# Mutating a nanobody against a helix-turn-helix protein

The target was a helix-turn-helix domain-containing protein: MPKTLPRSTNAPATAAAAQRGPLATPAEVAAYLGVPVKTLYQWKYRGIGPSVHKVGRHLRYRWPEVDAWLDAQTSYDLTA

The starting nanobody, numbered sequentially along the chain: QVQLVESGGRLVQTGGSLRLSCAASGDTRRVFRVGWFRQAPGKEREFVAAINLRRDKTYYADSVAGRFTISRDNAKNTVALQMNSLKPEDTAIYYCAAKSLSLSGAVERYWGQGTQVTVSS

Predicted structure:
Amino acid sequence: MPKTLPRSTNAPATAAAAQRGPLATPAEVAAYLGVPVKTLYQWKYRGIGPSVHKVGRHLRYRWPEVDAWLDAQTSYDLTA
Amino acid sequence: QVQLVESGGRLVQTGGSLRLSCAASGDTRRVFRVGWFRQAPGKEREFVAAINLRRDKTYYADSVAGRFTISRDNAKNTVALQMNSLKPEDTAIYYCAAKSLSLSGAVERYWGQGTQVTVSS
């Protein structure tokens, strides 16, 4: 994945670092999940919620991990 | 709180088509999955179809795959189930269900009242 934003739409050639999906801020994840950003911080404190990473002094999420976490909440499974 | 209201259920002939709608109201910001279940008389409620509202990923029971399509209409805050090639065994009360993410990180589940679908020979 290129470090450059916005992402290019050209040929699919990518460097090794581009294998990672884009990082997201707590504000972006909060909006995505429909919760206040303070709720994400509370979840982090409690050891719950999507996996979060420190990148320097900032917290960042990986979108695939956020989606995997939400999918785990959605086992609507075939039981009623 | 989330309220779900189904509509569109009616009598239809075998081979026919029908479209159900599920309208969501209330605090829908944290609703992330909506699905349909059905229950025929004397049987247990069974899963039909669902959609993940964050990624638009869809899921279908084997018995309806290829015949039913679930979709969302963001402008109307509704989820629809298009049912084609209907069979008598599709006769049931169809229930809309939603999962919402609580602020505590738990999942809350909501159900509609159901809408009757009857497929005649």

All structures and binding effects here were computed, not measured.

## Trial 1: R30L

In CDR1, R30 lay against the target's G34 and V35. The R30L variant showed reduced predicted binding, so the starting design remained the reference. The complex could not be modelled reliably, leaving it unclear whether arginine's reach or its charge was missed.

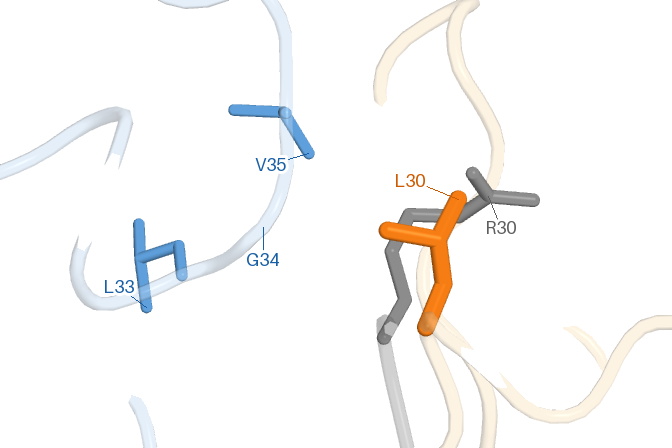
R30L beside target L33, G34 and V35, with the old side chain gray, the new one orange and the target blue. These views use one predicted model apiece and draw its polar contacts as dashes; the text follows the consensus of the predictions, so the two can differ.

## Trial 2: F32R/R55Q/S102P

F32 (CDR1) contacted target L70, Q73 and T74; R55 (CDR2) touched D67 and formed a salt bridge with D71; S102 (CDR3) grazed W43. With all three mutated, modelled binding dropped sharply. No dependable pose emerged. Putting a charge against L70 may have been costly, but no mutation was isolated.

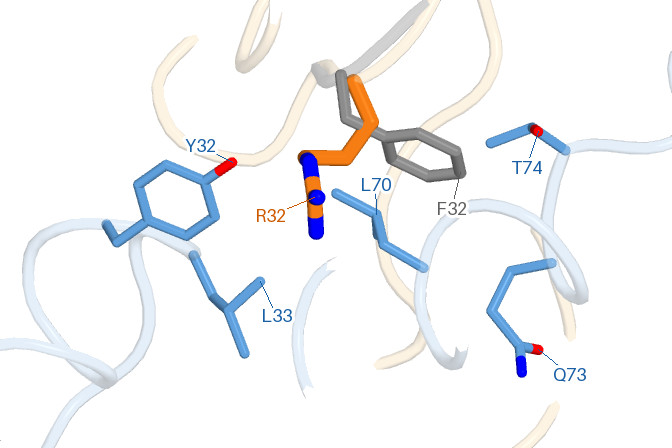
F32R, overlaid on the earlier pose, near target L70, Q73 and T74.

## Trial 3: K57R/V107I

K57 (CDR2) had no consistent partner, while V107 (CDR3) rested on target Q73. Introducing K57R/V107I brought a predicted decline in binding. Both mutations were conservative, and with the pose uncertain, the contacts offered no explanation.

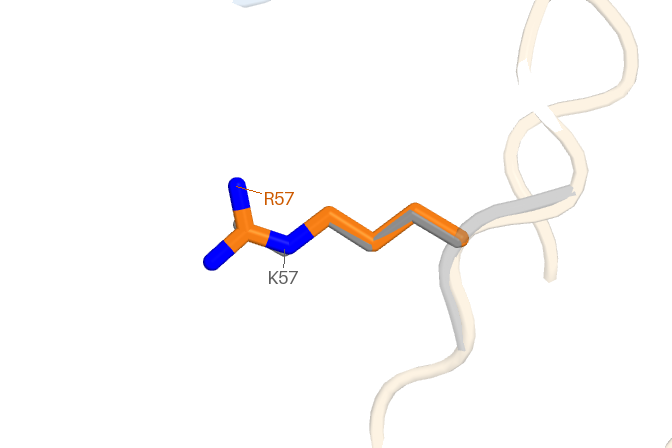
K57R, overlaid on the earlier pose, with no target residue near enough to draw.

## Trial 4: L101S/S104L

In CDR3, L101 nestled against target L33, W43 and W69, and S104 brushed W43 and I48. The double variant showed greatly reduced predicted binding. Its pose was unreliable. Serine probably covered that hydrophobic patch poorly, although S104L may have contributed.

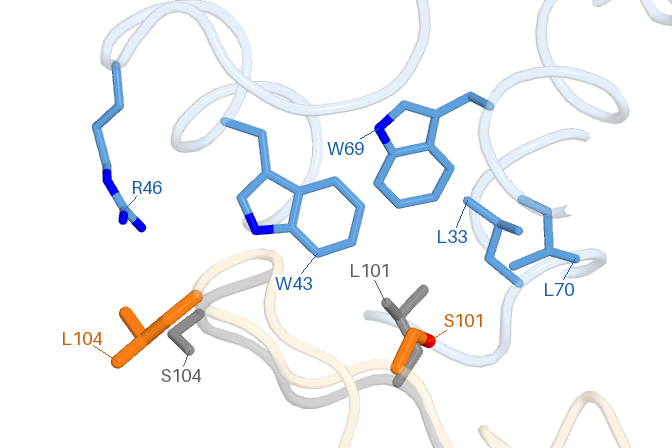
L101S/S104L, overlaid on the earlier pose, near target L33, W43, R46 and W69.

## Trial 5: R54N

R54 (CDR2) hydrogen-bonded to the backbone of target Y32 and lay against Y32 and L70. With R54N, modelled binding held roughly steady, and the reference stood. In a shifted pose, asparagine touched both residues and bonded to Y32 through its own backbone, suggesting that the positive charge was dispensable.

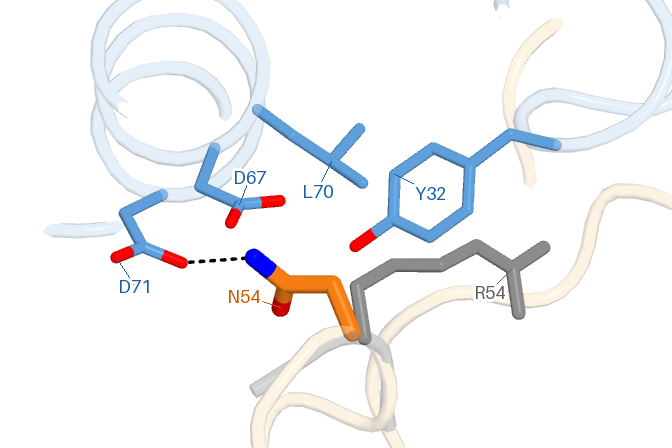
R54N near target Y32 and L70, with the old binder overlaid on the new pose.

## Trial 6: R33L/S104D

R33 (CDR1) hydrogen-bonded to target T74 and also touched Y76; S104 skimmed W43 and I48. Introducing R33L/S104D improved predicted binding, and this became the reference.

The new leucine still touched T74, and D104's backbone bonded to target R46. Binder R54 also gained a hydrogen bond to the target's L33 backbone, and binder L101 reached L70. An acid near R46 may have been electrostatically favorable, but the credit could not be divided.

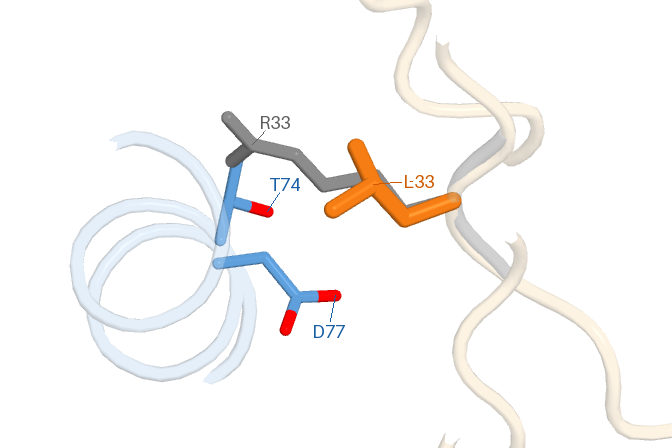
R33L near target T74 and D77, with the old binder overlaid on the new pose.

## Trial 7: T58I

T58 (CDR2) made no persistent target contact. The T58I variant showed essentially unchanged predicted binding and was not kept. I58 formed a main-chain hydrogen bond with target T9, and binder D62 paired with target R7. These contacts near the N-terminus apparently added little.

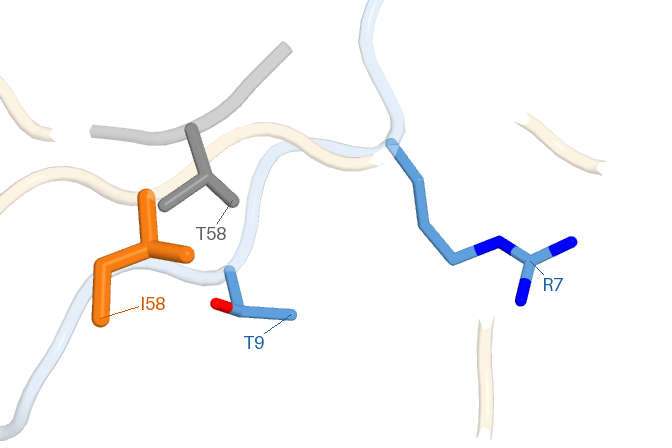
T58I beside target R7 and T9.

## Trial 8: R54L/K57Y

R54 bonded to the backbone of target Y32 and L33 and touched Y32 and L70, while K57 now formed a salt bridge with D71. With R54L/K57Y, modelled binding fell.

The pose moved. L54 still touched Y32 and L70 but could not make arginine's hydrogen bonds, and Y57 lay against target A11 and P12. Binder L101 lost L70. New contacts with target T14 and L78 apparently failed to compensate.

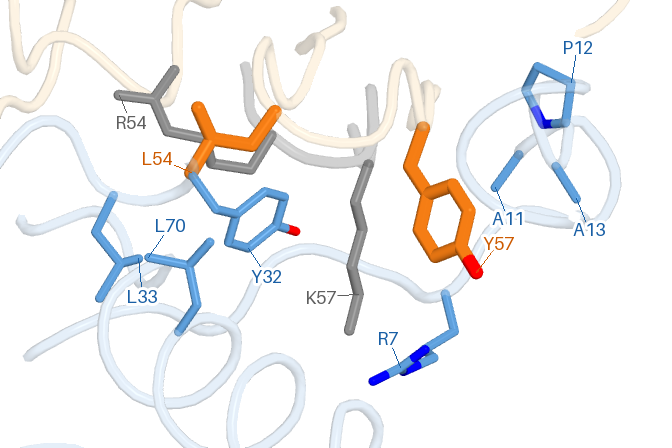
R54L/K57Y near target A11, P12, Y32 and L70.

## Trial 9: L53I/R54L

L53 (CDR2) had no regular partner; R54 again started against target Y32, L33 and L70. Introducing L53I/R54L produced little shift in predicted binding, and the reference stayed.

I53 remained unengaged, L54 kept Y32 and L70, and binder K57 touched target S8. Binder L101 again lost L70. Since R54L was tolerated here, K57Y became the likelier cause of the previous decline.

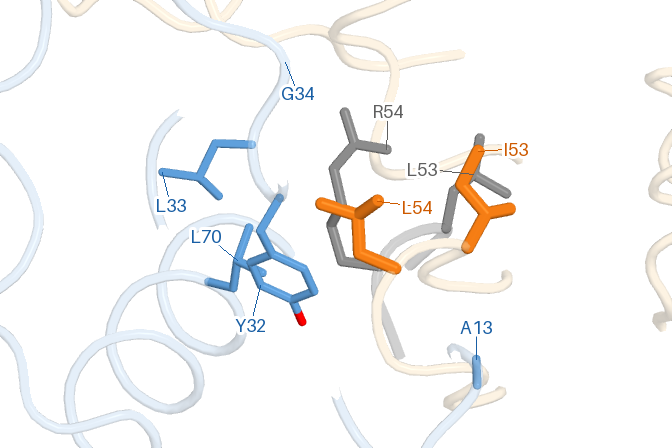
L53I/R54L near target Y32, L33 and L70.

## Trial 10: R55T

R55 touched target D67 and was salt-bridged to D71. The R55T variant showed improved predicted binding and became the reference.

Threonine kept D67 but gave up the salt bridge. Binder Y59 gained a hydrogen bond to D71, and R54's backbone gained one to target Y32. The shorter side chain may have let CDR2 settle better, with tyrosine helping to satisfy the carboxylate.

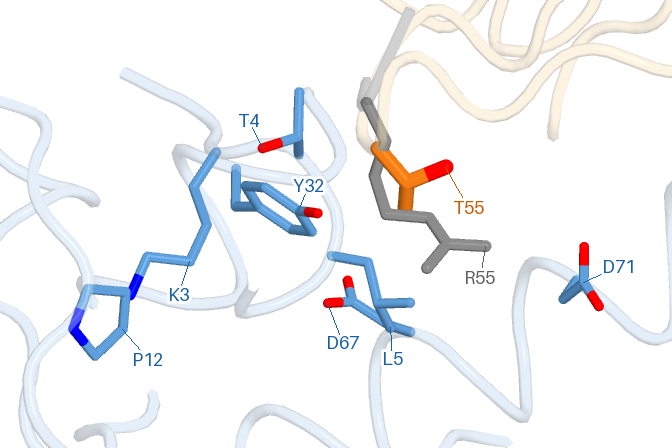
R55T near target Y32, D67 and D71.

## Trial 11: R29K

R29 (CDR1) only grazed target L33 and G34. With R29K, modelled binding stayed about level, and the reference was retained. Lysine made the same glancing contacts, as one might expect of a like-charged swap at the periphery.

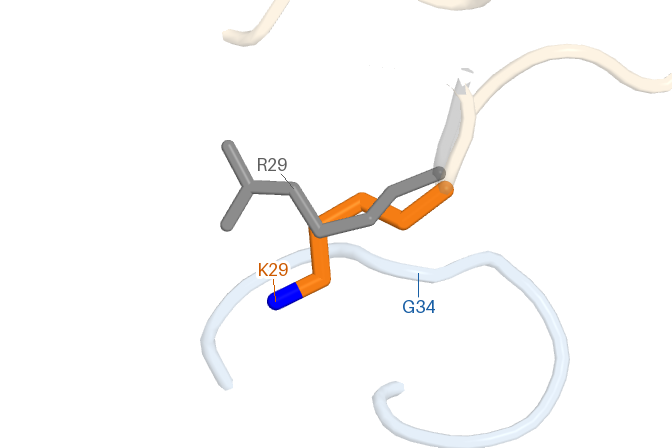
R29K beside target G34.

## Trial 12: T55M/Y59F/L103H

T55 touched target D67, and Y59 (CDR2) hydrogen-bonded to D71 and T74. L103 (CDR3) lay against V35 and P36, its backbone bonded to W43. Introducing all three mutations lowered predicted binding.

M55 spread onto target L70 and D71, while H103 kept the W43 bond but turned toward K38, T39 and Q42, bonding to T39. F59, lacking the hydroxyl, lost its hydrogen bonds. That loss, or vacating V35 and P36, may have outweighed the added contacts.

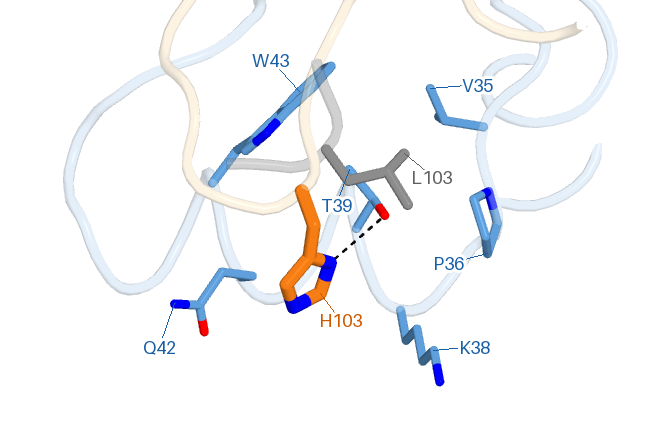
L103H among target V35, P36, K38, T39, Q42 and W43.

## Trial 13: T55P/Y59I/K99R

T55 and Y59 began as before, and K99 (CDR3) bonded to the backbone of target Q73. The triple variant showed much weaker predicted binding.

In a shifted pose, P55 kept D67 and R99 formed a salt bridge with target D77, but I59 merely brushed L78. Binder R54 also lost hydrogen bonds to target Y32 and L33. A disturbed CDR2 was a plausible cause, though no single mutation could be blamed.

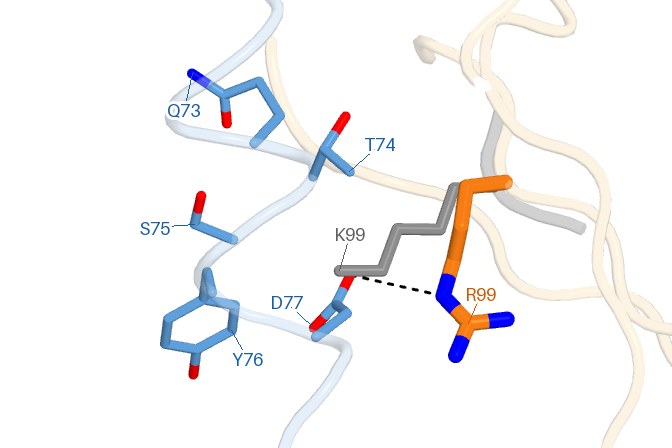
K99R near target Q73, T74, Y76 and D77.

## Trial 14: R29K/S102R/R109D

R29 skimmed target L33 and G34, S102 skimmed W43, and R109 (CDR3) was salt-bridged to D77. With these mutations, modelled binding rose, giving a new reference.

K29 and R102 stayed marginal, and D109 had no stable partner. Binder N52 gained a hydrogen bond to target D71, while K99 lost its bond to Q73. R29K alone had been neutral, which pointed toward the CDR3 mutations, but the contacts did not clearly explain the gain.

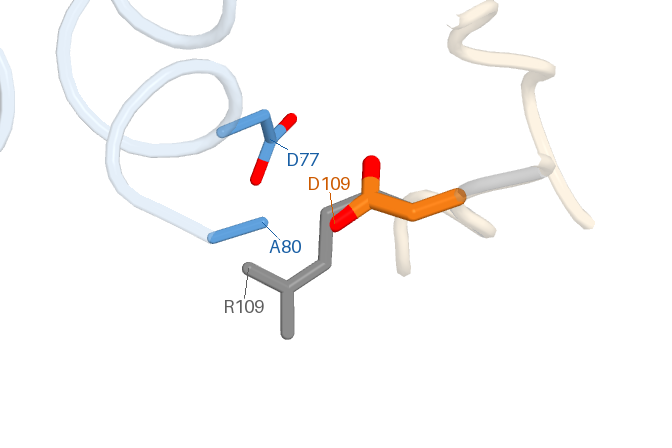
R109D near target D77 and A80, with the old binder overlaid on the new pose.

## Trial 15: A50S/D104G

A50 (CDR2) had no lasting contact, and D104's backbone bonded to target R46. Introducing A50S/D104G brought a steep predicted decline in binding.

S50 stayed unengaged and G104 kept the backbone bond, but the pose shifted and binder K57 lost its salt bridge to target D71, despite new contacts around Q73, S75 and D77. Glycine may have loosened CDR3 or removed a useful charge; A50S could also have been responsible.

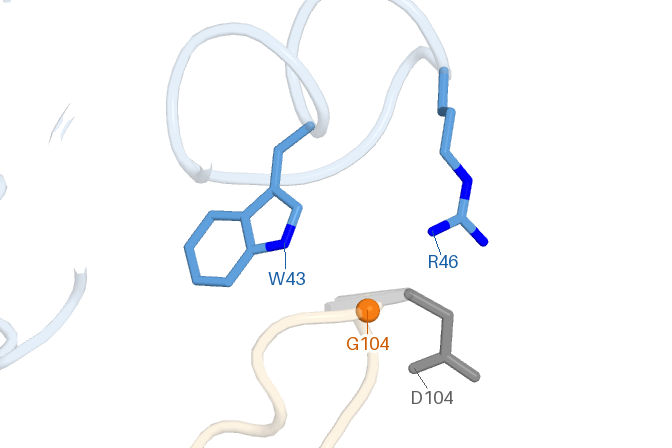
D104G beside target W43 and R46.

## Trial 16: K99I/A106G

K99 now only brushed target Q73, T74 and D77, and A106 (CDR3) had no consistent partner. The K99I/A106G variant showed improved predicted binding and became the reference.

The pose shifted, with I99 against target T74 and Y76 and G106 still unengaged. Binder R54 lost its backbone bond to Y32, and L103 lost P36. A branched hydrophobe probably suited the threonine methyl and tyrosine ring better than a loosely engaged lysine, although glycine may have helped the loop adjust.

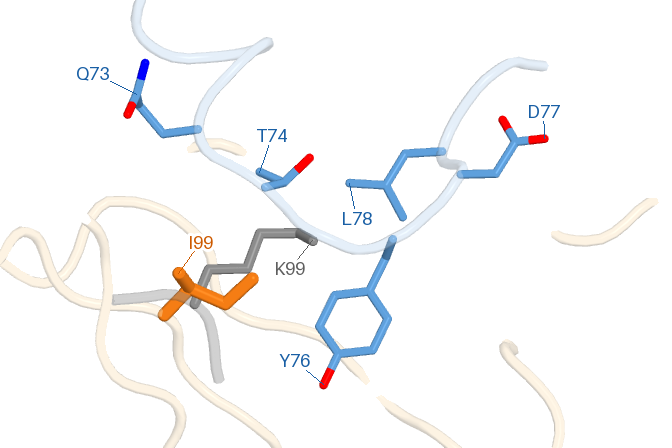
K99I near target Q73, T74, Y76 and D77.

## What the target wants

That last reference was the best design, carrying R29K/R33L/R55T/K99I/S102R/S104D/A106G/R109D. Its predicted binding was far better than the start's, and its interface was confidently modelled.

Final sequence: QVQLVESGGRLVQTGGSLRLSCAASGDTKRVFLVGWFRQAPGKEREFVAAINLRTDKTYYADSVAGRFTISRDNAKNTVALQMNSLKPEDTAIYYCAAISLRLDGGVEDYWGQGTQVTVSS

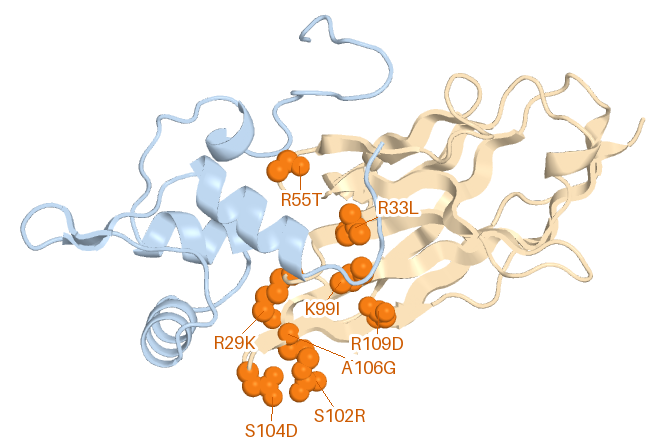
The final complex, with the target pale blue, the binder pale orange and the mutated side chains as orange spheres.

The predictions favored a largely hydrophobic interface. Binder L101 covered target L33, W69 and L70, with F32 on L70 and T74, L103 on V35, and V107 on Q73. I99 and framework F37 met target Y76, while binder L33, Y59 and framework F47 gathered around target L78.

Polar contacts completed the site: binder N52 bonded to D71, D109 to Y76, and the backbones of L103 and D104 to W43 and R46. Among binder side chains, the models preferred arginine to leucine at 30 and threonine to arginine at 55, whereas 54 accepted arginine, asparagine or leucine.

The predictions argued against polar replacements for F32, L101 or L103, and against losing K57, Y59 or D104, though all that evidence came from combined mutations. They also gave little reason to chase the target's N-terminal region, or to preserve a salt bridge for its own sake.